The target is toxin ParE1/3/4 from Falsiroseomonas.

Target sequence: MLRLRFFPAAIADLVDTRAYVADHRPASAGPLVDRLIDRVRLLADHPDAGERLPRLGPGVRRLTEAPYVILYRTTAEEVQVLRILHGARRITRRALPPG

Starting minibinder sequence: MEEAFKNLKKKSLEELIELIKKYSSDGETYDVFKNKMDKVEGDDEKMKEVARIFLKIIKESNQ

Predicted structure:
């Protein structure tokens, strides 16, 4: 339905998440990354599935895949995956990539 | 592009990197890729996993 666009910061987040999990629970790292990507794919068909976060900007939402939070923004043409953060982290405007 | 993205687990590191060069949407994404590869330099399996994550995302973004 809508196109998916991963911002570079979100890709970096995924790589870092995989590395962290691989160091602690190696067998879980691959399946976790696959789960997070599958959750993001859902947003192409259901861009309003996440909780609105208007403080962070127009169209900004979050979707939980515990213990991670997918921070994204919807436009008329695409779902923009902005960050993928561990849920214990505080989400502020500084967490958003430019643009 | 579908054929190029099949069987990523069987591709060599060089093949994976060439796909990323060919299909990266912008220079900033490629710069992040280089940065992450540098952090795992010397560990072939970790380098392949970084490249595979990037390729999975490139595929999802180009659908």
């Amino acid at each position: 339905m809508l196109r998916l666009r991963f911002f570079p910061a979100a890709i970096a987040d995924l790589v870092d998440t995989r590395a962290y999990v691989a160091d602690h629970r190696p067998a879980s790292a691959g399946p976790l990354v696959d789960r997070l990507i599958d959750r993001v794919r859902l947003l192409a068909d259901h861009p309003d599935a996440g909780e609105r976060l208007p403080r962070l900007g127009p169209g900004v939402r979050r979707l939980t895949e515990a213990p991670y939070v997918i921070l994204y923004r919807t436009t008329a043409e695409e779902v923009q995956v902005l960050r993928i953060l561990h849920g214990a982290r505080r989400i502020t405007r500084r967490a958003l990539p430019p643009g | 592009m579908e054929e190029a993205f099949k069987n990523l687990k069987k591709k060599s590191l060089e093949e994976l990197i060439e796909l990323i060069k060919k299909y990266s949407s912008d220079g900033e994404t490629y710069d992040v890729f280089k940065n992450k590869m540098d952090k795992v330099e010397g560990d072939d399996e970790k380098m392949k996993e970084v490249a595979r994550i990037f390729l999975k995302i490139i595929k999802e973004s180009n659908q």

All structures and binding effects described here are computed rather than measured, and they may be mistaken.

## Mutant 1: K36V

Binder K36, in helix 2, lies against target A12 and V15 and forms a salt bridge with D16. With K36V, predicted binding is weaker than for the starting design. Valine keeps only the V15 contact, and a new salt bridge between binder E28 and target R5 does not compensate. The site probably needs a long, positive side chain.

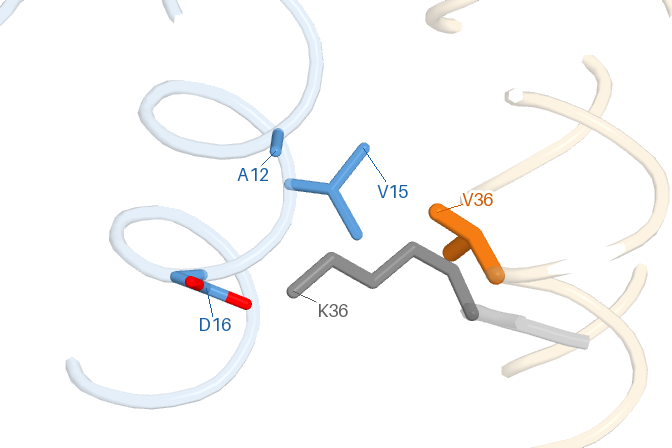
K36V beside target A12, V15 and D16, with the old side chain gray, the new one orange and target residues blue. Each close-up shows one of several predicted models, with close polar atoms joined by dashes; some don't hold up in repeat predictions, and the text doesn't count them.

## Mutant 2: E28W, K36R, F54M, S61T

Binder E28 touches target P8, K36 pairs with D16, F54 covers I11 and V15, and S61 grazes L4 to F6. The mutant is a poorer predicted binder than the start. Arginine preserves the salt bridge, tryptophan adds target F7 and I11, and threonine meets F6, while methionine loses V15. No single mutation can be blamed.

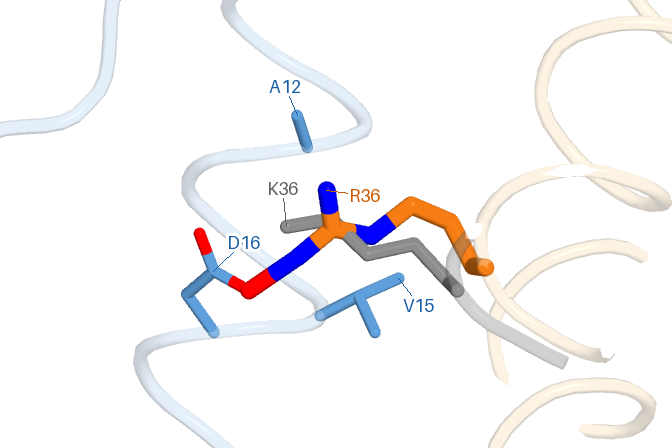
K36R with target A12, V15 and D16.

## Mutant 3: I57T

In helix 3, binder I57 sits against the hydrophobic target residues F6, I11 and L14. The I57T mutant is expected to be a stronger binder and becomes the running best. Threonine keeps F6 and I11 but gives up L14. Meanwhile binder I53 reaches target V33, E60 reaches F6, and S61 forms a hydrogen bond with the F6 backbone. The smaller side chain may let the helix settle closer to the target.

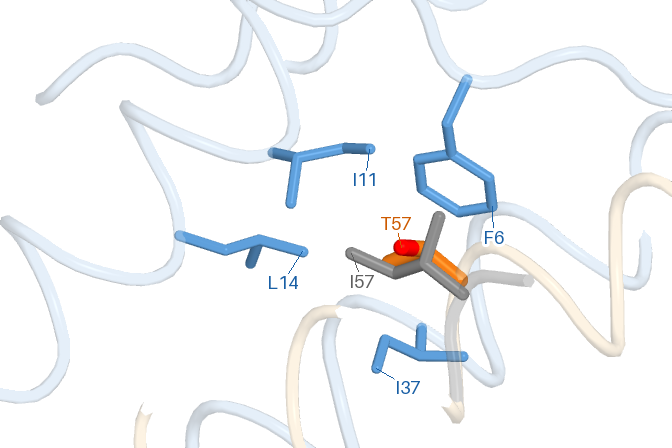
I57T among target F6, I11, L14 and I37.

## Mutant 4: E60M

Binder E60 contacts target F6 and I37 and makes a salt bridge with R41. E60M leaves predicted binding essentially unchanged and is not kept. Methionine touches the same residues and adds target L4, so nonpolar contact plausibly offsets the lost charge pair.

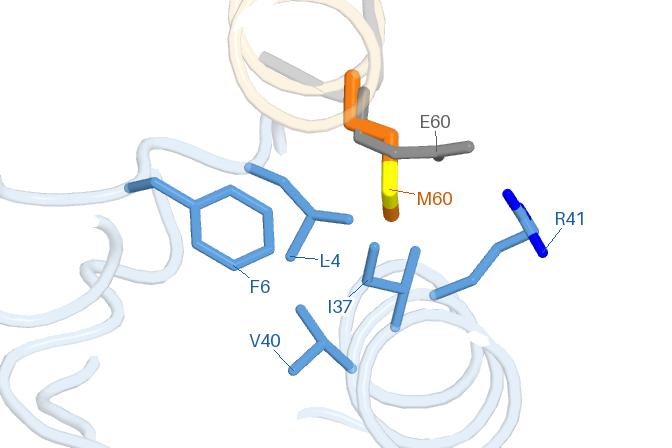
E60M with target L4, F6, I37, V40 and R41.

## Mutant 5: K36V, F54L, T57M, S61K

These mutations replace binder K36, the partner of target D16; F54 and T57, which meet at target I11; and S61, which bonds to the F6 backbone. Predicted binding is much weaker than for the running best, and no reliable bound arrangement emerges. K36V, already unfavorable alone, may contribute, but there are no contacts to interpret.

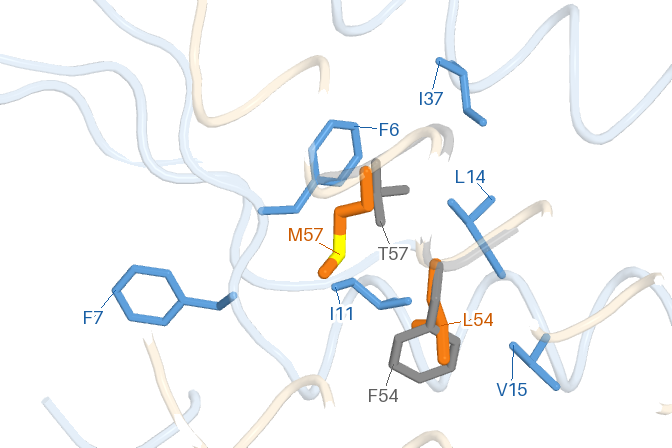
T57M and F54L, laid onto the earlier design's pose, near target F6, I11, L14 and V15.

## Mutant 6: T57M

T57M alone lengthens the binder side chain that rests on target F6 and I11. The result is a poorer predicted binder. Methionine extends to target L14 and I37, but binder I53 loses V33 and E60 packs less against R41. Extra bulk here seems to come at the expense of neighboring contacts.

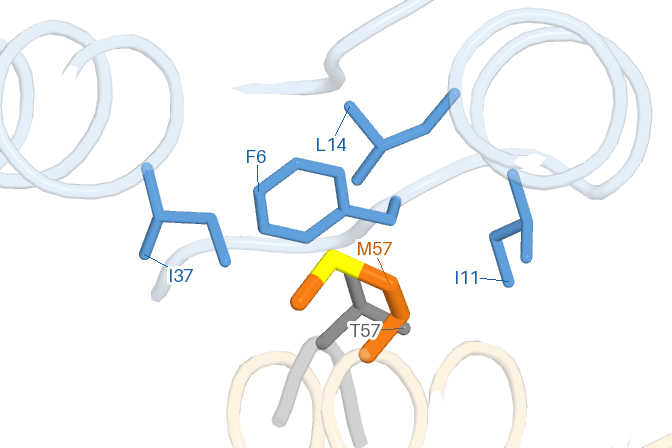
T57M among target F6, I11, L14 and I37.

## Mutant 7: I53Y, F54L, T57E, S61K

Binder I53 lies among target L14, V15, R18 and V33, F54 and T57 share I11, and S61 bonds to the F6 backbone. This mutant is expected to be a far weaker binder, and its placement on the target is uncertain. A large ring at 53 and a charge at 57 could both suit this hydrophobic surface poorly, though neither is tested alone.

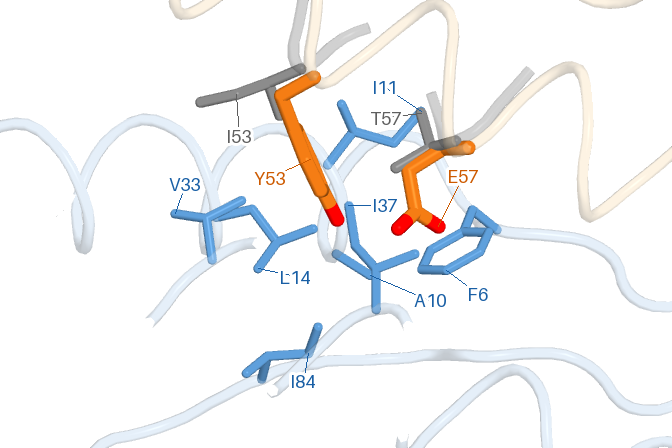
I53Y and T57E, laid onto the earlier design's pose, near target F6, I11, L14, V33 and I37.

## Mutant 8: V50W, I53V, K56Y, E60K

Binder V50 and I53 both touch target V15, while K56 and E60 form salt bridges with D34 and R41. Predicted binding is much weaker, and the complex cannot be modelled with confidence. Both charge pairs are removed, and lysine at 60 would face the positive target R41. Repulsion there, or crowding by tryptophan, may be responsible.

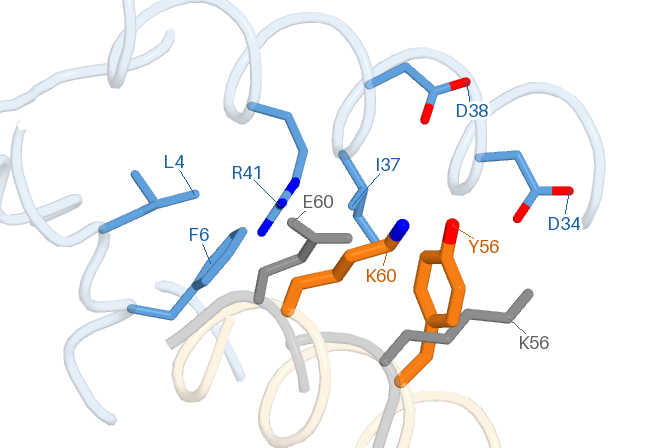
E60K and K56Y near target F6, D34, I37 and R41.

## Mutant 9: M37L, M47A, F54L, T57A

Binder M37 and M47 make no lasting target contact, whereas F54 touches target I11 and V15 and T57 touches F6 and I11. The combination is a poorer predicted binder. Alanine retains threonine's partners, but leucine at 54 loses V15 and binder I53 loses V33. Looser packing, at the interface or within the binder, is a possible cause.

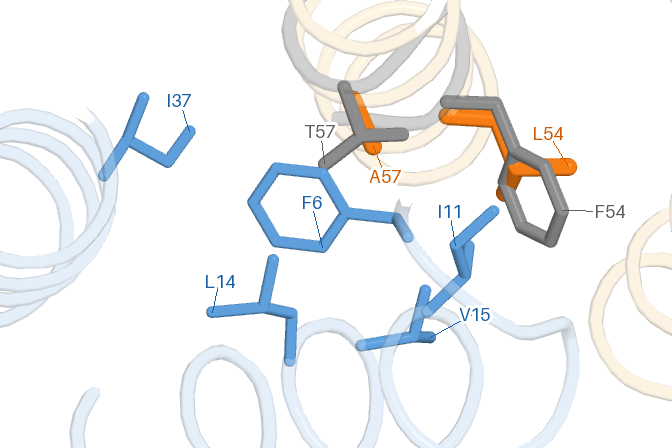
T57A and F54L with target F6, I11, L14 and V15.

## Mutant 10: F54V

F54V removes the binder's aromatic ring from target I11 and V15. Predicted binding is about the same, and the running best stands. Valine only brushes I11, and some neighboring contacts lapse while binder V32 regains target A12. The ring apparently matters less than its contacts suggest.

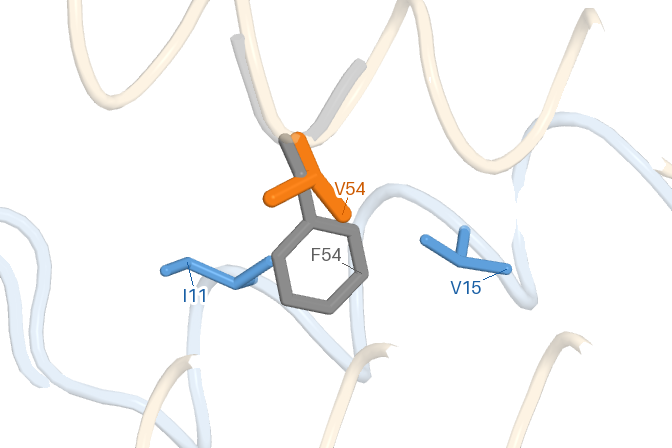
F54V beside target I11 and V15.

## Mutant 11: V32F

Binder V32, in helix 2, rests on target P8. With V32F, the design is expected to be a weaker binder. Phenylalanine keeps P8 and adds A9 and A12, so the contacts do not explain the decline. These small target residues may offer no pocket deep enough for a ring.

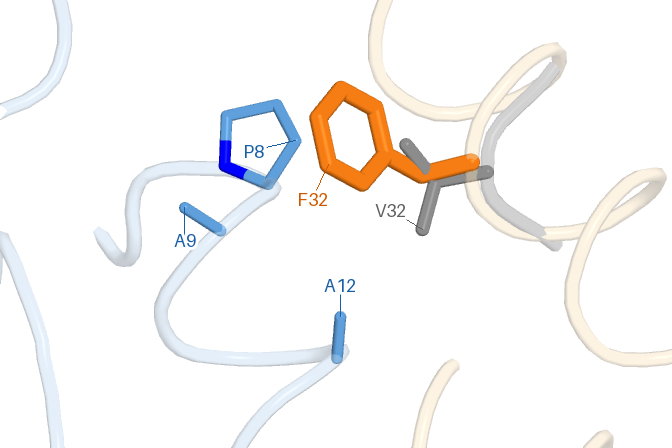
V32F against target P8, A9 and A12.

## Mutant 12: K56M

Binder K56 lies along target I37 and pairs with D34. K56M makes no appreciable difference to predicted binding and is not carried forward. Methionine keeps the I37 contact without the salt bridge, suggesting that this charge pair is dispensable when a long nonpolar side chain remains.

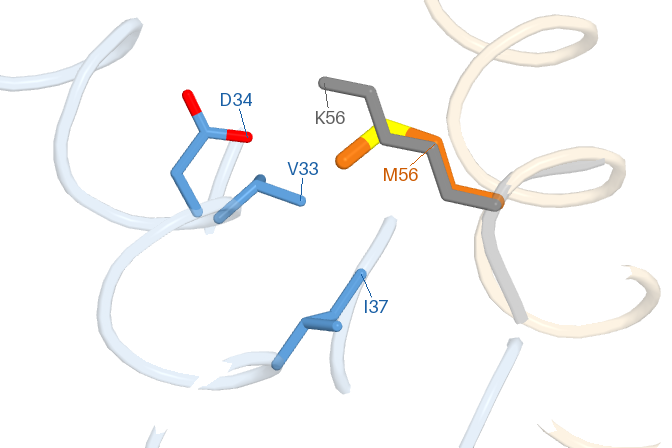
K56M near target V33, D34 and I37.

## Mutant 13: E2K, G27E, V32T, E60L

Binder E2 and G27 have no steady contact with the target, V32 touches target P8, and E60 touches F6 and I37 while pairing with R41. Predicted binding is stronger, and all four mutations join I57T in the running best. T32 keeps P8, and L60 lies on F6 and R41 without the salt bridge or the I37 contact. The contacts do not account for the gain. Replacing glycine could stabilize helix 2, but no mutation is isolated.

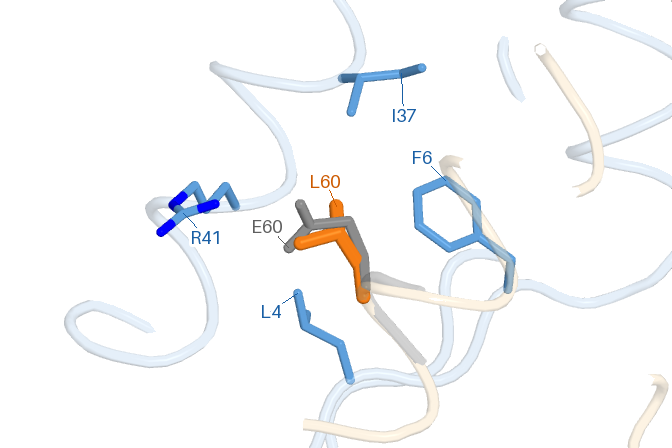
E60L with target L4, F6, I37 and R41.

## Mutant 14: T32I, E49D, K56E, T57S

Binder T32 touches target P8, E49 and K56 pair with R18 and D34, and T57 meets F6 and I11. This is a poorer predicted binder than the new running best. I32 adds target A12, and D49 and S57 keep their predecessors' contacts, but E56 loses the salt bridge. Since methionine is tolerated at 56, repulsion from target D34 is a likelier factor than the missing bridge itself.

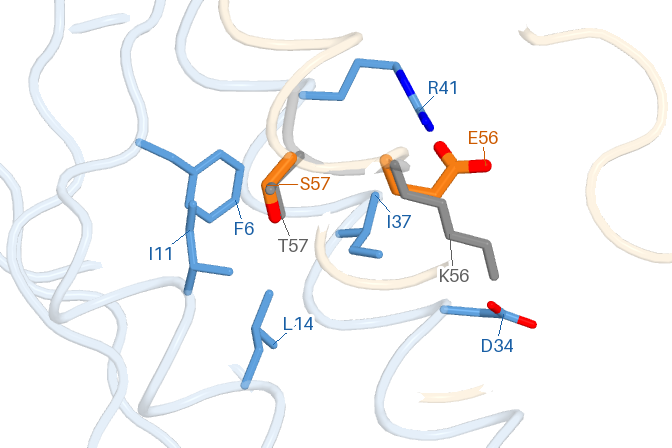
T57S and K56E near target F6, I11, D34 and I37.

## Mutant 15: T57L

T57L places a larger, wholly nonpolar binder side chain where threonine contacts target F6 and I11. Predicted binding is weaker. Like methionine, leucine reaches target L14 and I37 while binder I53 loses V33. Isoleucine, methionine and leucine all fare worse than threonine, which points to a size limit at this position.

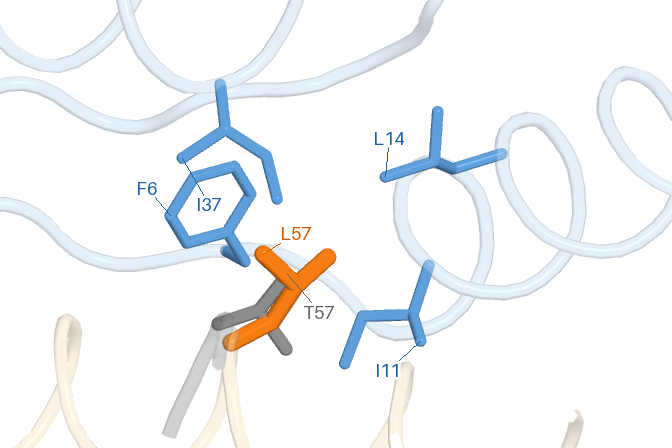
T57L among target F6, I11, L14 and I37.

## Mutant 16: K10E

K10E reverses the charge of a binder loop residue with no persistent target contact. The mutant is an equivalent predicted binder and is not retained. Glutamate also stays clear of the target, which probably explains the indifference.

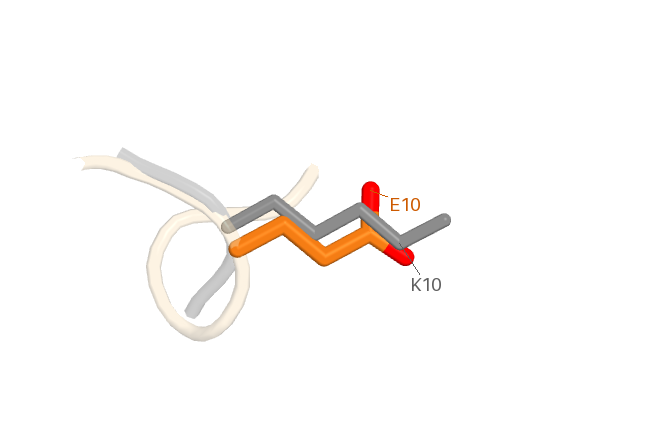
K10E, with no target residue close enough to be drawn.

## Mutant 17: T32Y, F54Y, K56E, S61A

Binder T32 rests on target P8, F54 covers I11 and V15, K56 pairs with D34, and S61 bonds to the F6 backbone. The mutant is expected to be a much weaker binder. Y32 shifts to target I11 and A12, Y54 loses V15, and both the salt bridge and the hydrogen bond disappear. Binder T29 now meets target P8 and I11, hinting that the added bulk displaces helix 2.

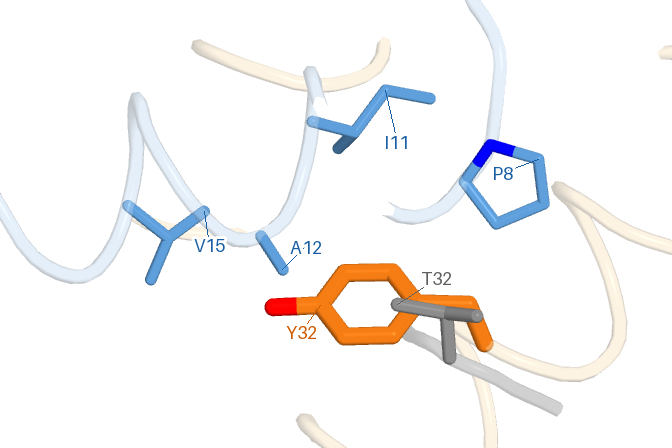
T32Y near target P8, I11, A12 and V15.

## Mutant 18: V50T, I53L, F54Y, L60F

Along helix 3, binder V50, I53 and F54 surround target V15, with I53 also reaching V33, and L60 lies on F6 and R41. Together the mutations give a far poorer predicted binder. T50 scarcely meets V15, L53 loses V33, and F60 exchanges F6 for I37, while Y54 keeps its partners. New hydroxyl groups beside a hydrophobic patch may add to the cost of altered packing.

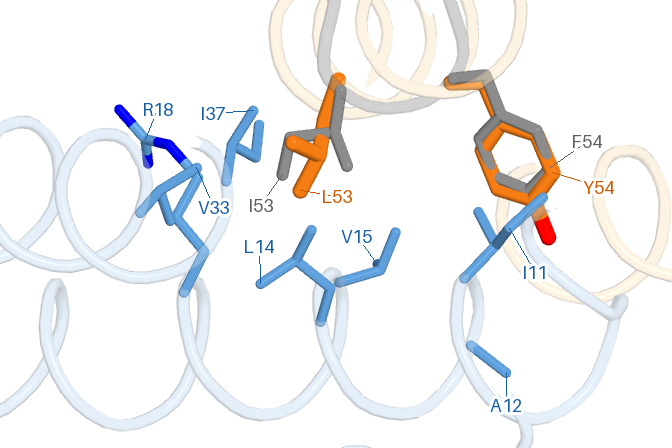
I53L and F54Y near target I11, L14, V15, R18 and V33.

## Mutant 19: E28Q, T32V, V50L, S61N

Binder E28 and T32 touch target P8, V50 touches V15, and S61 bonds to the F6 backbone. Predicted binding is much weaker. Q28 keeps P8, V32 moves to A12, and N61 preserves the hydrogen bond while packing against R5 and F6. L50 still meets target V15, but binder I53 no longer does. Leucine may crowd its neighbor, although the contacts explain so large a decline only in part.

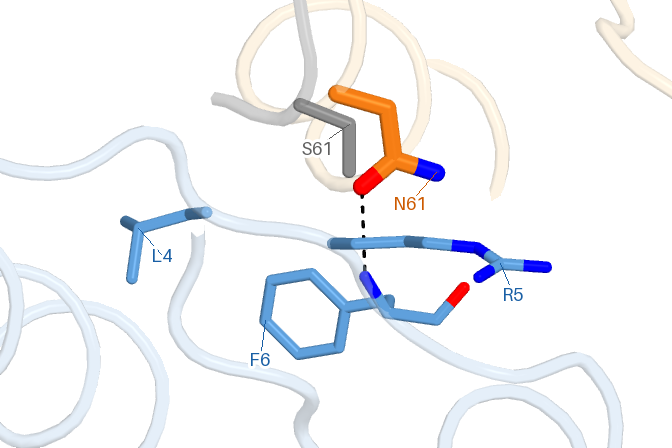
S61N beside target L4, R5 and F6.

## What the target wants from a binder

The best design overall is mutant 13, which carries E2K, G27E, V32T, I57T and E60L and is expected to be a much stronger binder than the start.

Final sequence: MKEAFKNLKKKSLEELIELIKKYSSDEETYDTFKNKMDKVEGDDEKMKEVARIFLKTIKLSNQ

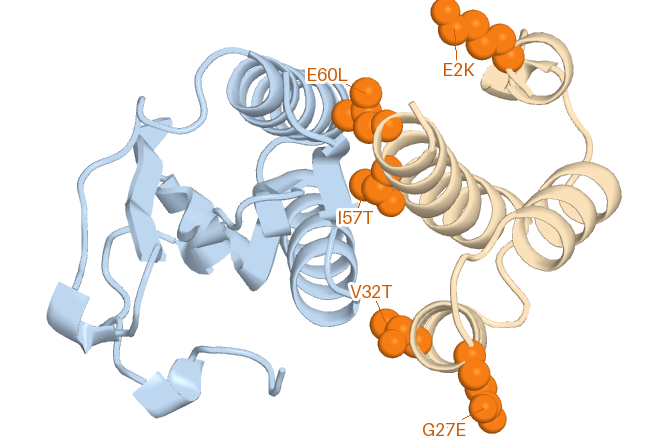
The final complex, with the target pale blue, the binder pale orange and side chains that differ from the start as orange spheres.

The predictions favor a helix 3 that fits closely on the hydrophobic surface of target F6, I11, L14, V15, V33 and I37. The clearest preference is at binder position 57, where threonine outperforms larger nonpolar residues that touch more of the target. Binder V50 and I53 are best retained around target V15, although they change only in combined mutants. Position 54 accepts phenylalanine or valine, and a serine at 61 supplies a hydrogen bond to the target F6 backbone.

Among the charged positions, the predictions favor a long, positive residue at binder 36, facing target D16. An acidic residue at 49 pairs with target R18, though its value is not tested alone. Position 56 accepts lysine or methionine, and 60 accepts glutamate or methionine, with leucine in the best design. In helix 2, a small residue at 32 suits target P8.

The changes to avoid, on these predictions, are added bulk at binder 57, an aromatic ring at 32 and valine at 36. Combined mutants also argue, less firmly, against tyrosine at 54 and against charges that match those of target D34 or R41.